Biochemist: The serine that normally carries the phosphopantetheine arm of acyl carrier protein lies within our site. What do the predictions say about an antibody Fv against this Enterobacteriaceae protein?

The target: MSVDDVKKSVFEILSEAKDIEISAINDDLLIEQLELDSLDLVEVVVMAKKKFGVTIVAEDFKDCVTVGHLCDIISKKKV

The starting Fv: VH: QVQLVQSGAEVRKPGASTKVSCKASGYTFDDFHIHWVRQAPGQGLEWMGIIIQTLDKTTYAQKLQGRVTMTRDTSTSTVYMELSSLRSEDTAVYYCARMLSFFYDPDDEDDYWGQGTLVTVSS VL: QSVLTQPSSVSGTPGQRVTISCSGSSSNKLRNYRNWYQQLPGTAPKLLIYGANNRPSGVPDRFSGSKSGTSASLAISGLQSEDEADYYCAAAEGGDNIMVFGGGTKLTVL

This is the structural model for those sequences.
Amino acid sequence: MSVDDVKKSVFEILSEAKDIEISAINDDLLIEQLELDSLDLVEVVVMAKKKFGVTIVAEDFKDCVTVGHLCDIISKKKV
Amino acid sequence: QVQLVQSGAEVRKPGASTKVSCKASGYTFDDFHIHWVRQAPGQGLEWMGIIIQTLDKTTYAQKLQGRVTMTRDTSTSTVYMELSSLRSEDTAVYYCARMLSFFYDPDDEDDYWGQGTLVTVSS
Amino acid sequence: QSVLTQPSSVSGTPGQRVTISCSGSSSNKLRNYRNWYQQLPGTAPKLLIYGANNRPSGVPDRFSGSKSGTSASLAISGLQSEDEADYYCAAAEGGDNIMVFGGGTKLTVL
Repeated sequence: MSVDDVKKSVFEILSEAKDIEISAINDDLLIEQLELDSLDLVEVVVMAKKKFGVTIVAEDFKDCVTVGHLCDIISKKKV
Repeated sequence: QVQLVQSGAEVRKPGASTKVSCKASGYTFDDFHIHWVRQAPGQGLEWMGIIIQTLDKTTYAQKLQGRVTMTRDTSTSTVYMELSSLRSEDTAVYYCARMLSFFYDPDDEDDYWGQGTLVTVSS
Repeated sequence: QSVLTQPSSVSGTPGQRVTISCSGSSSNKLRNYRNWYQQLPGTAPKLLIYGANNRPSGVPDRFSGSKSGTSASLAISGLQSEDEADYYCAAAEGGDNIMVFGGGTKLTVL
């Protein structure tokens, strides 16, 4: 899977979930500034599994500071 | 096909607890989530909380915080909702649901709801 | 208390188009979690519309949704007697409750 495909999907989720323009989302955006709730996490978890065959677990978020980190974690996980 | 099958109706006294089960089948249980929603007779739907199995994370509606606990048993693909210190206003049908994730959803995805469990609290 | 406001009831005759409104406040995160549910008596809710304007497979195209600002709307065209049901909007809300349902609208087909 390419990181660009993962980025597209993640940016779309964040744009829709937080009602922000896709152009305001970039790799350096801090996850904590997005104030993600459990519904947002469901979107990310289900997207990763259904679209990329990737299971995300709590440990994967441990060092996830930016949106770019999140995309890298998903794109590097084995199916 | 995805199914959520709930435990049967219960009658409880005020101050007791109830624990409703929701057995999932037709998908990889730990990869998803389960919401709990209740509906008092003649009333609307009320969200109670969510368990996200793969993250081992629960979040509860504030009004129920301290009285509700959601747990899972992966070996039986079952989630549980336990509500304590029951009151008459807790009389409701309790539903479990795996709700649609809309950002990924191709044409064939849907919500999947259990059949509901009536819990009656009466003295 | 954060609320999604729906009319308590709506009525129409077969073949008509009816709409059901759902209004939130600016403090509600009325994002694309704006779903609509149909509930027939004695049954679990059924998803009709997700993300404000998308239909799951199997939902007839006479059901449609829209949003504008903090408001959402469900439209039912070509009204049929089996459409008589309760209808609920739902949205995400920050803070203490991350999902909220509207109070529900009873649709009567005359």

Structural biologist: All structures and outcomes here are computed, with nothing measured at the bench. Numbering runs sequentially along each chain. The heavy chain covers a hydrophobic strip including target Leu41, Val42, Val45 and Val46, while the light chain meets target Asp37 and Asp40.

Biochemist: What happens with heavy-chain Leu100 to Phe and Phe102 to Tyr?

Structural biologist: The variant badly underperforms the start in silico. Leu100 has no stable contact, and Phe102's backbone hydrogen-bonds to target Glu43. The mutant cannot be placed reliably, so contacts offer no explanation.

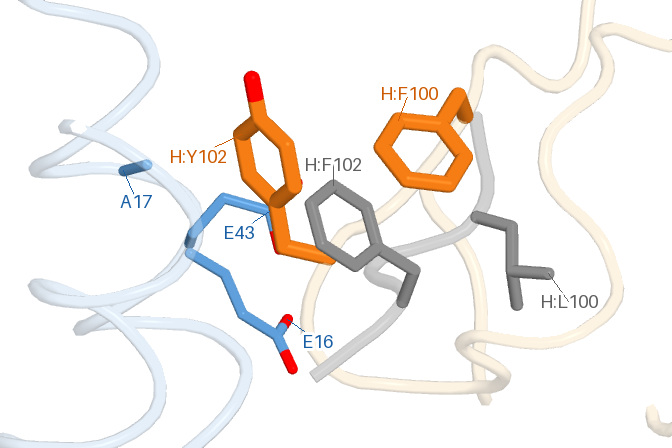
Heavy-chain Leu100 to Phe and Phe102 to Tyr, old side chains gray and new orange, with target Glu16, Ala17 and Glu43 in blue. Throughout, dashed lines are the polar contacts of just the one model drawn; only those that persist from model to model count as bonds in the text.

Biochemist: And light-chain Arg31 to Lys with Tyr33 to Arg?

Structural biologist: That is computed to be neutral, so the start remains the current lead. Position 31 loses its salt bridges to target Asp37 and Asp40, while position 33 leaves Asp40 to pair with target Glu16, perhaps compensating.

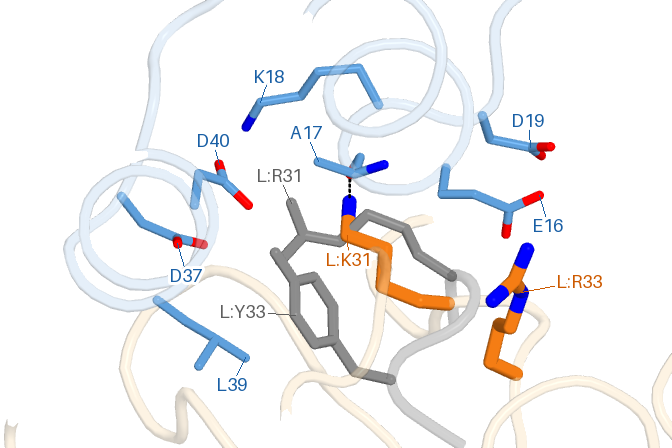
Light-chain Arg31 to Lys and Tyr33 to Arg, with target Glu16, Asp37 and Asp40.

Biochemist: Heavy-chain Thr54 to Ser and Pro106 to Asp?

Structural biologist: These are expected to help, and both are kept. Ser54 gives up packing on target Val45 but retains the hydrogen bond to target Ile56's backbone. Asp106 adds a salt bridge to target Lys50, a plausible but unisolated source of the gain.

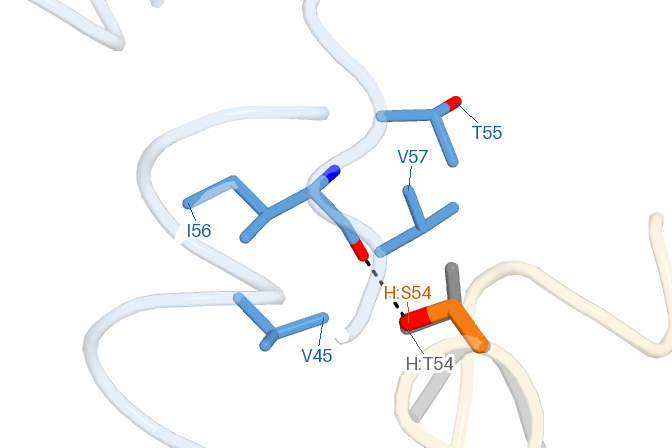
Heavy-chain Thr54 to Ser, with target Val45 and Ile56.

Biochemist: How about heavy-chain Phe102 to Glu and Asp106 to Tyr?

Structural biologist: They are computed to be strongly unfavorable. Position 102 loses its backbone bond to target Glu43, possibly through charge repulsion, and Tyr106 merely rests against target Lys50 where aspartate forms a salt bridge.

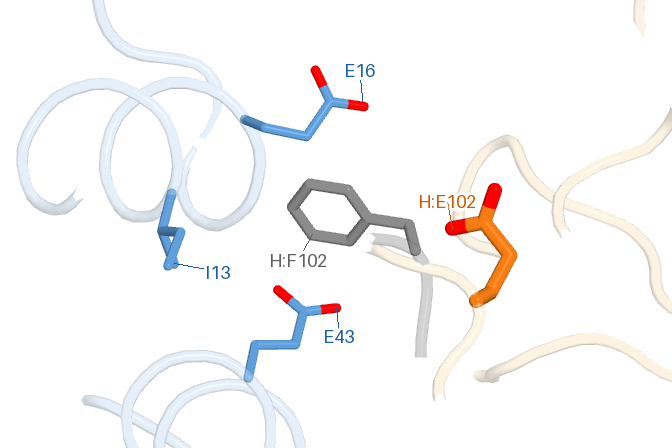
Heavy-chain Phe102 to Glu, with target Glu16 and Glu43.

Biochemist: Heavy-chain Phe103 to Tyr with light-chain Ile98 to Asn?

Structural biologist: This outperforms the current lead in silico and replaces it. Phe103 only grazes target Glu43 in the outgoing lead; Tyr103 bonds to it through the backbone and also lies against target Glu16 and Ala17. That may outweigh Asn98 giving up most of isoleucine's contact with target Asp37, Ser38 and Leu39.

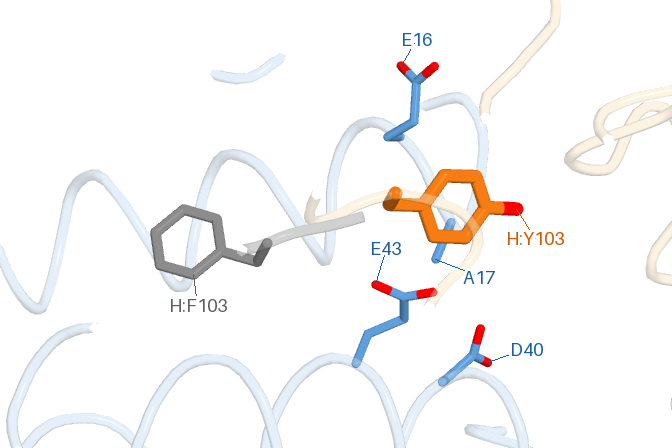
Heavy-chain Phe103 to Tyr, old binder overlaid on the new pose, with target Glu16, Ala17 and Glu43.

Biochemist: What of heavy-chain Ile52 to Val with light-chain Lys29 to Tyr?

Structural biologist: It is expected to hurt considerably. The shorter Val52 scarcely reaches target Ser38 and Val42. Tyr29 gains a hydrogen bond to target Asp37, but light-chain Arg31 loses both salt bridges. Either loss could matter.

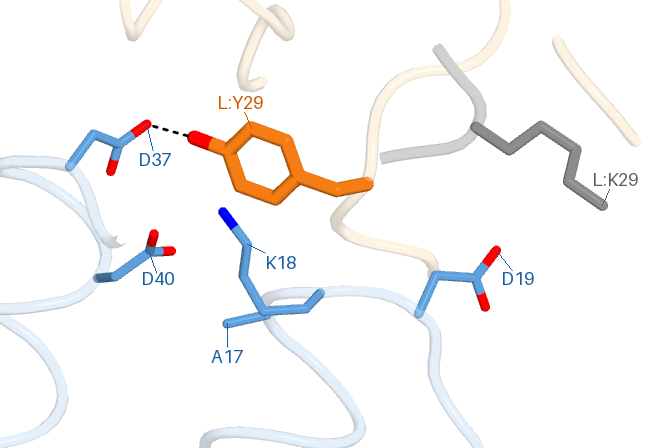
Light-chain Lys29 to Tyr, overlaid, with target Ala17, Lys18 and Asp37.

Biochemist: Heavy-chain Asp31 to Lys and Phe32 to Asn?

Structural biologist: The pair underperforms in silico. Asp31's salt bridge to target Lys49 disappears, as does Phe32's packing on target Val46 and Lys50. A lysine probably suits this positive patch poorly.

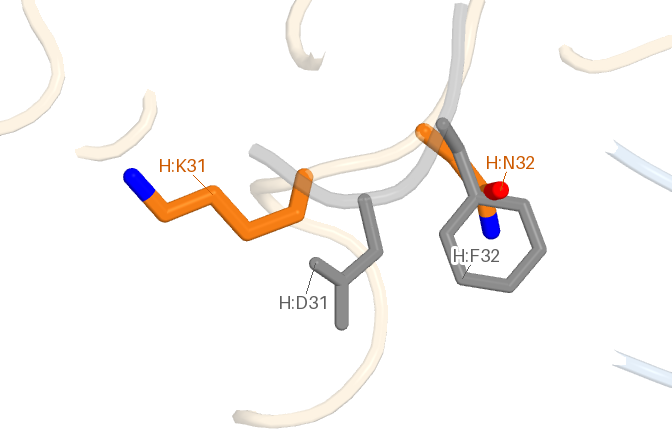
Heavy-chain Asp31 to Lys and Phe32 to Asn, overlaid, with no target residue near enough to draw.

Biochemist: And heavy-chain Tyr103 to His with light-chain Arg31 to Ile?

Structural biologist: That is computed to be unfavorable. His103 keeps the backbone bond but shifts its packing to target Glu12 and Ile13. Uncharged Ile31 cannot replace arginine's bridges to target Asp37 and Asp40.

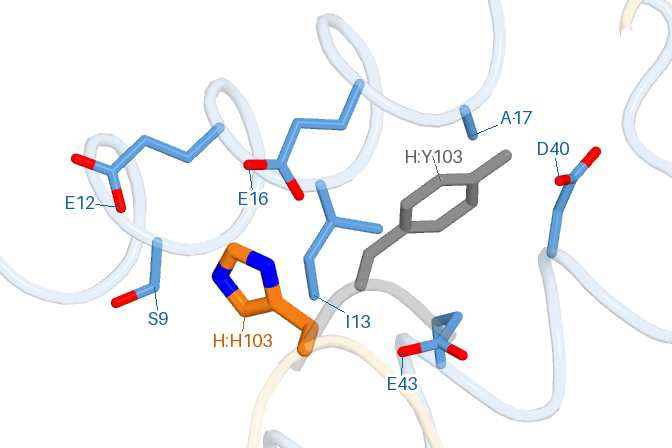
Heavy-chain Tyr103 to His, with target Glu12, Ile13 and Glu43.

Biochemist: Heavy-chain Ser54 to Val with light-chain Arg34 to Lys?

Structural biologist: These mutations are expected to hurt. Val54 touches target Val45 but has no hydroxyl to bond with target Ile56's backbone, and heavy-chain Asp31 loses its bond to target Thr55. Neither residue at light-chain 34 makes steady contact.

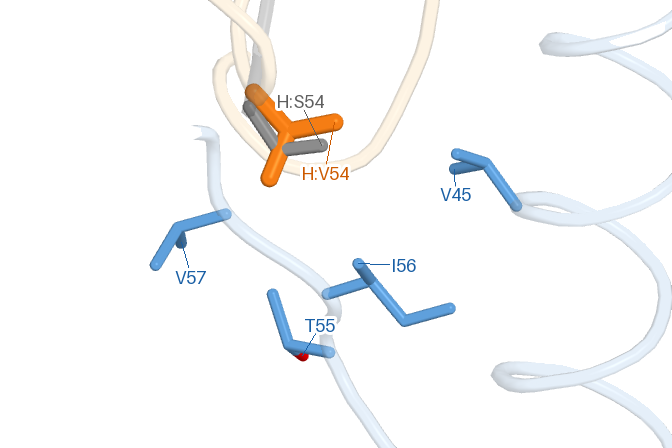
Heavy-chain Ser54 to Val, with target Val45, Thr55 and Ile56.

Biochemist: What do heavy-chain Ser54 to Trp and Ser101 to Arg do?

Structural biologist: In silico, they underperform by a wide margin. The serines' hydrogen bonds to target Ile56, Ala58 and Glu43 give way to broad packing along the hydrophobic strip. The pose shifts, suggesting the bulk does not fit.

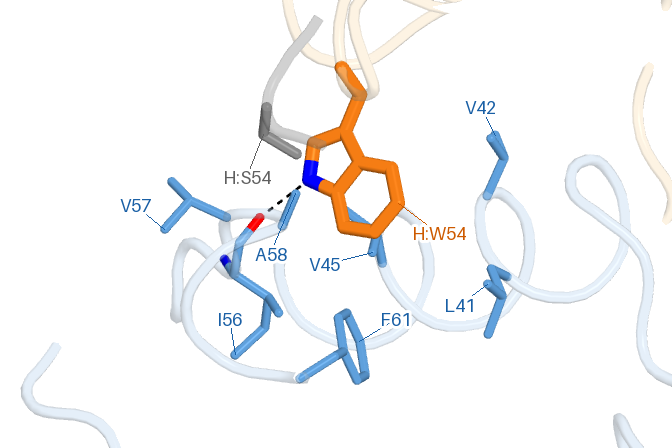
Heavy-chain Ser54 to Trp, with target Val42, Val45 and Phe61.

Biochemist: Heavy-chain Ser101 to Tyr with light-chain Asn98 to Leu?

Structural biologist: The combination is computed to be unfavorable. Leu98 restores packing around target Ser38, while Tyr101 trades a hydrogen bond to target Glu43 for contact with target Leu39. Added packing may not repay that lost bond.

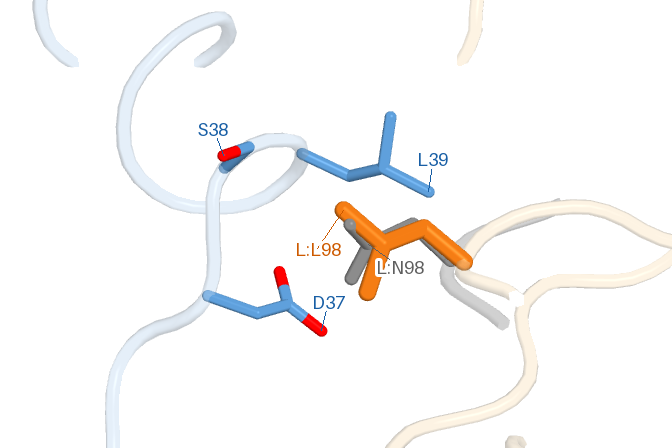
Light-chain Asn98 to Leu, with target Asp37, Ser38 and Leu39.

Biochemist: Light-chain Lys29 to Arg and Asn98 to Lys?

Structural biologist: This variant underperforms in silico. Position 29 still lacks stable contact and 98 still only brushes target Leu39, so their contacts do not explain it.

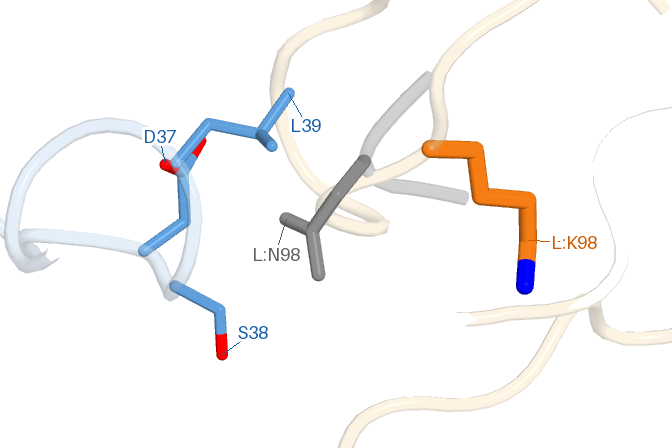
Light-chain Asn98 to Lys, with target Asp37, Ser38 and Leu39.

Biochemist: How about heavy-chain Ile52 to Val and Tyr103 to Arg?

Structural biologist: Together they are expected to hurt. Arg103 gains salt bridges to target Glu12 and Glu16 but loses tyrosine's packing on target Ala17 and Glu43. Val52 again loosens contact with target Ser38 and Val42.

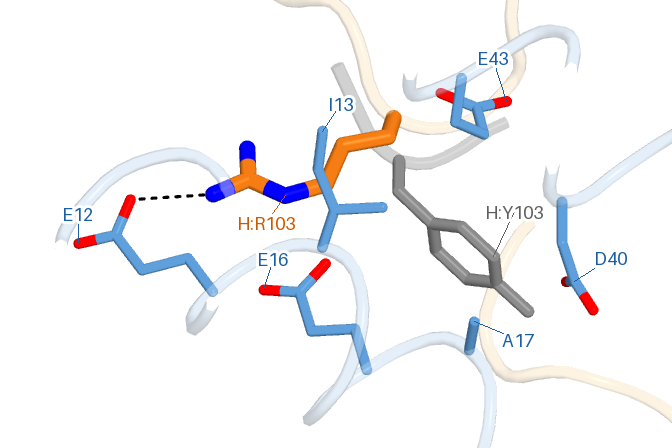
Heavy-chain Tyr103 to Arg, with target Glu12, Glu16 and Glu43.

Biochemist: Heavy-chain Ser54 to Asn and Phe102 to Arg?

Structural biologist: They roughly match the current lead in silico and are not kept. Asn54 exchanges the bond to target Ile56 for packing on target Val57. Arg102 preserves the backbone bond to target Glu43, which may matter more here than the ring.

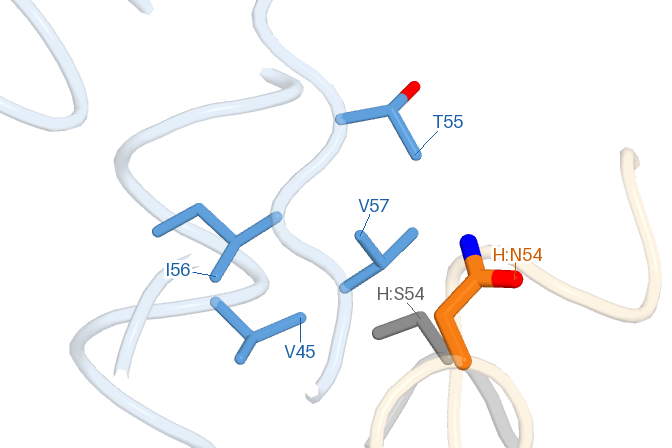
Heavy-chain Ser54 to Asn, with target Ile56 and Val57.

Biochemist: And light-chain Arg31 to His with Ala92 to Met?

Structural biologist: That is computed to be unfavorable. Met92 reaches target Leu39 more fully than alanine, but histidine, shorter than arginine and mostly neutral, loses the bridges to target Asp37 and Asp40.

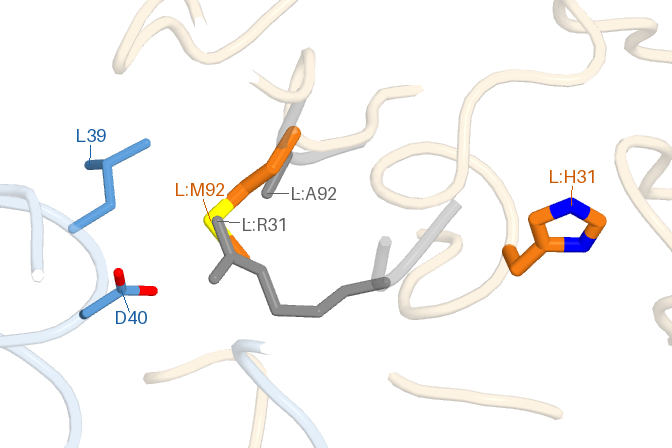
Light-chain Arg31 to His and Ala92 to Met, overlaid, with target Leu39 and Asp40.

Biochemist: Heavy-chain Ile34 to Leu and Tyr104 to Arg?

Structural biologist: This variant outperforms in silico and becomes the current lead. Neither new residue makes steady contact, but the loop rearranges. Heavy-chain Tyr103 takes Tyr104's place on target Met47, Lys50 and Lys51, while heavy-chain Phe102 settles against target Glu16, Ala17 and Glu43. The benefit may therefore be indirect.

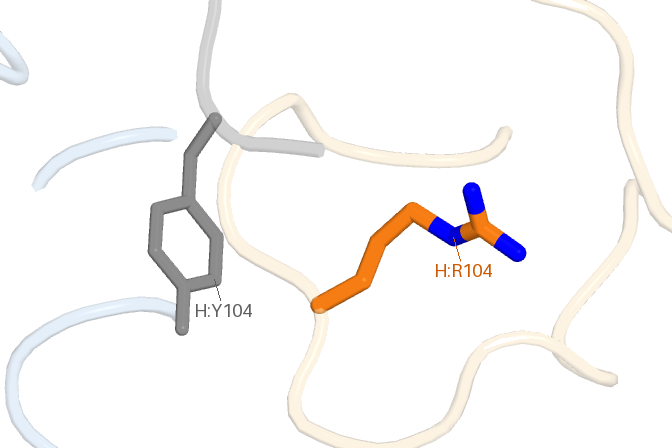
Heavy-chain Tyr104 to Arg, overlaid, with no target residue near enough to draw.

Biochemist: Which design comes out best overall?

Structural biologist: That one, which far outperforms the start in silico with a confidently modelled interface. It carries heavy-chain Leu34, Ser54, Tyr103, Arg104 and Asp106, plus light-chain Asn98.

Its sequence: VH: QVQLVQSGAEVRKPGASTKVSCKASGYTFDDFHLHWVRQAPGQGLEWMGIIIQSLDKTTYAQKLQGRVTMTRDTSTSTVYMELSSLRSEDTAVYYCARMLSFYRDDDDEDDYWGQGTLVTVSS VL: QSVLTQPSSVSGTPGQRVTISCSGSSSNKLRNYRNWYQQLPGTAPKLLIYGANNRPSGVPDRFSGSKSGTSASLAISGLQSEDEADYYCAAAEGGDNNMVFGGGTKLTVL

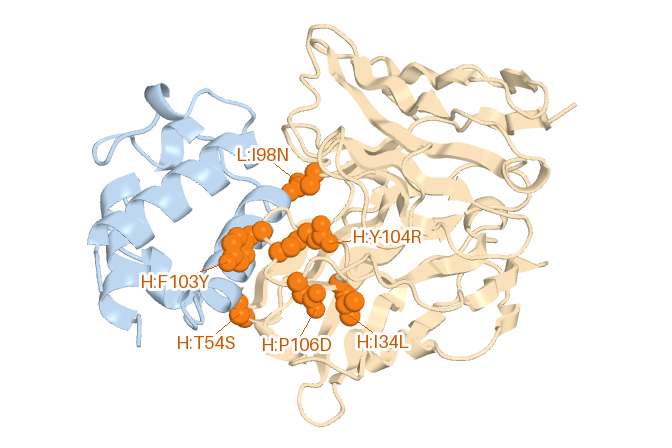
The whole complex, target pale blue and binder pale orange, with mutated side chains as orange spheres.

Biochemist: So what does this target want from a binder?

Structural biologist: Mutations come in pairs here, so individual preferences are inferences. The predictions favor hydrophobic heavy-chain Phe32, Ile52 and Leu55 on the central strip, aromatic rings at heavy-chain 102 and 103, and a backbone hydrogen bond to target Glu43. Around these they favor complementary charges: heavy-chain Asp31 and Glu109 facing target Lys49 and Lys50, and light-chain Arg31 spanning target Asp37 and Asp40.

Small polar side chains appear to suit heavy-chain 54 and 101. The predictions argue against bulk there, shortening heavy-chain Ile52, an acid at heavy-chain 102, and removing the positive charge at light-chain 31.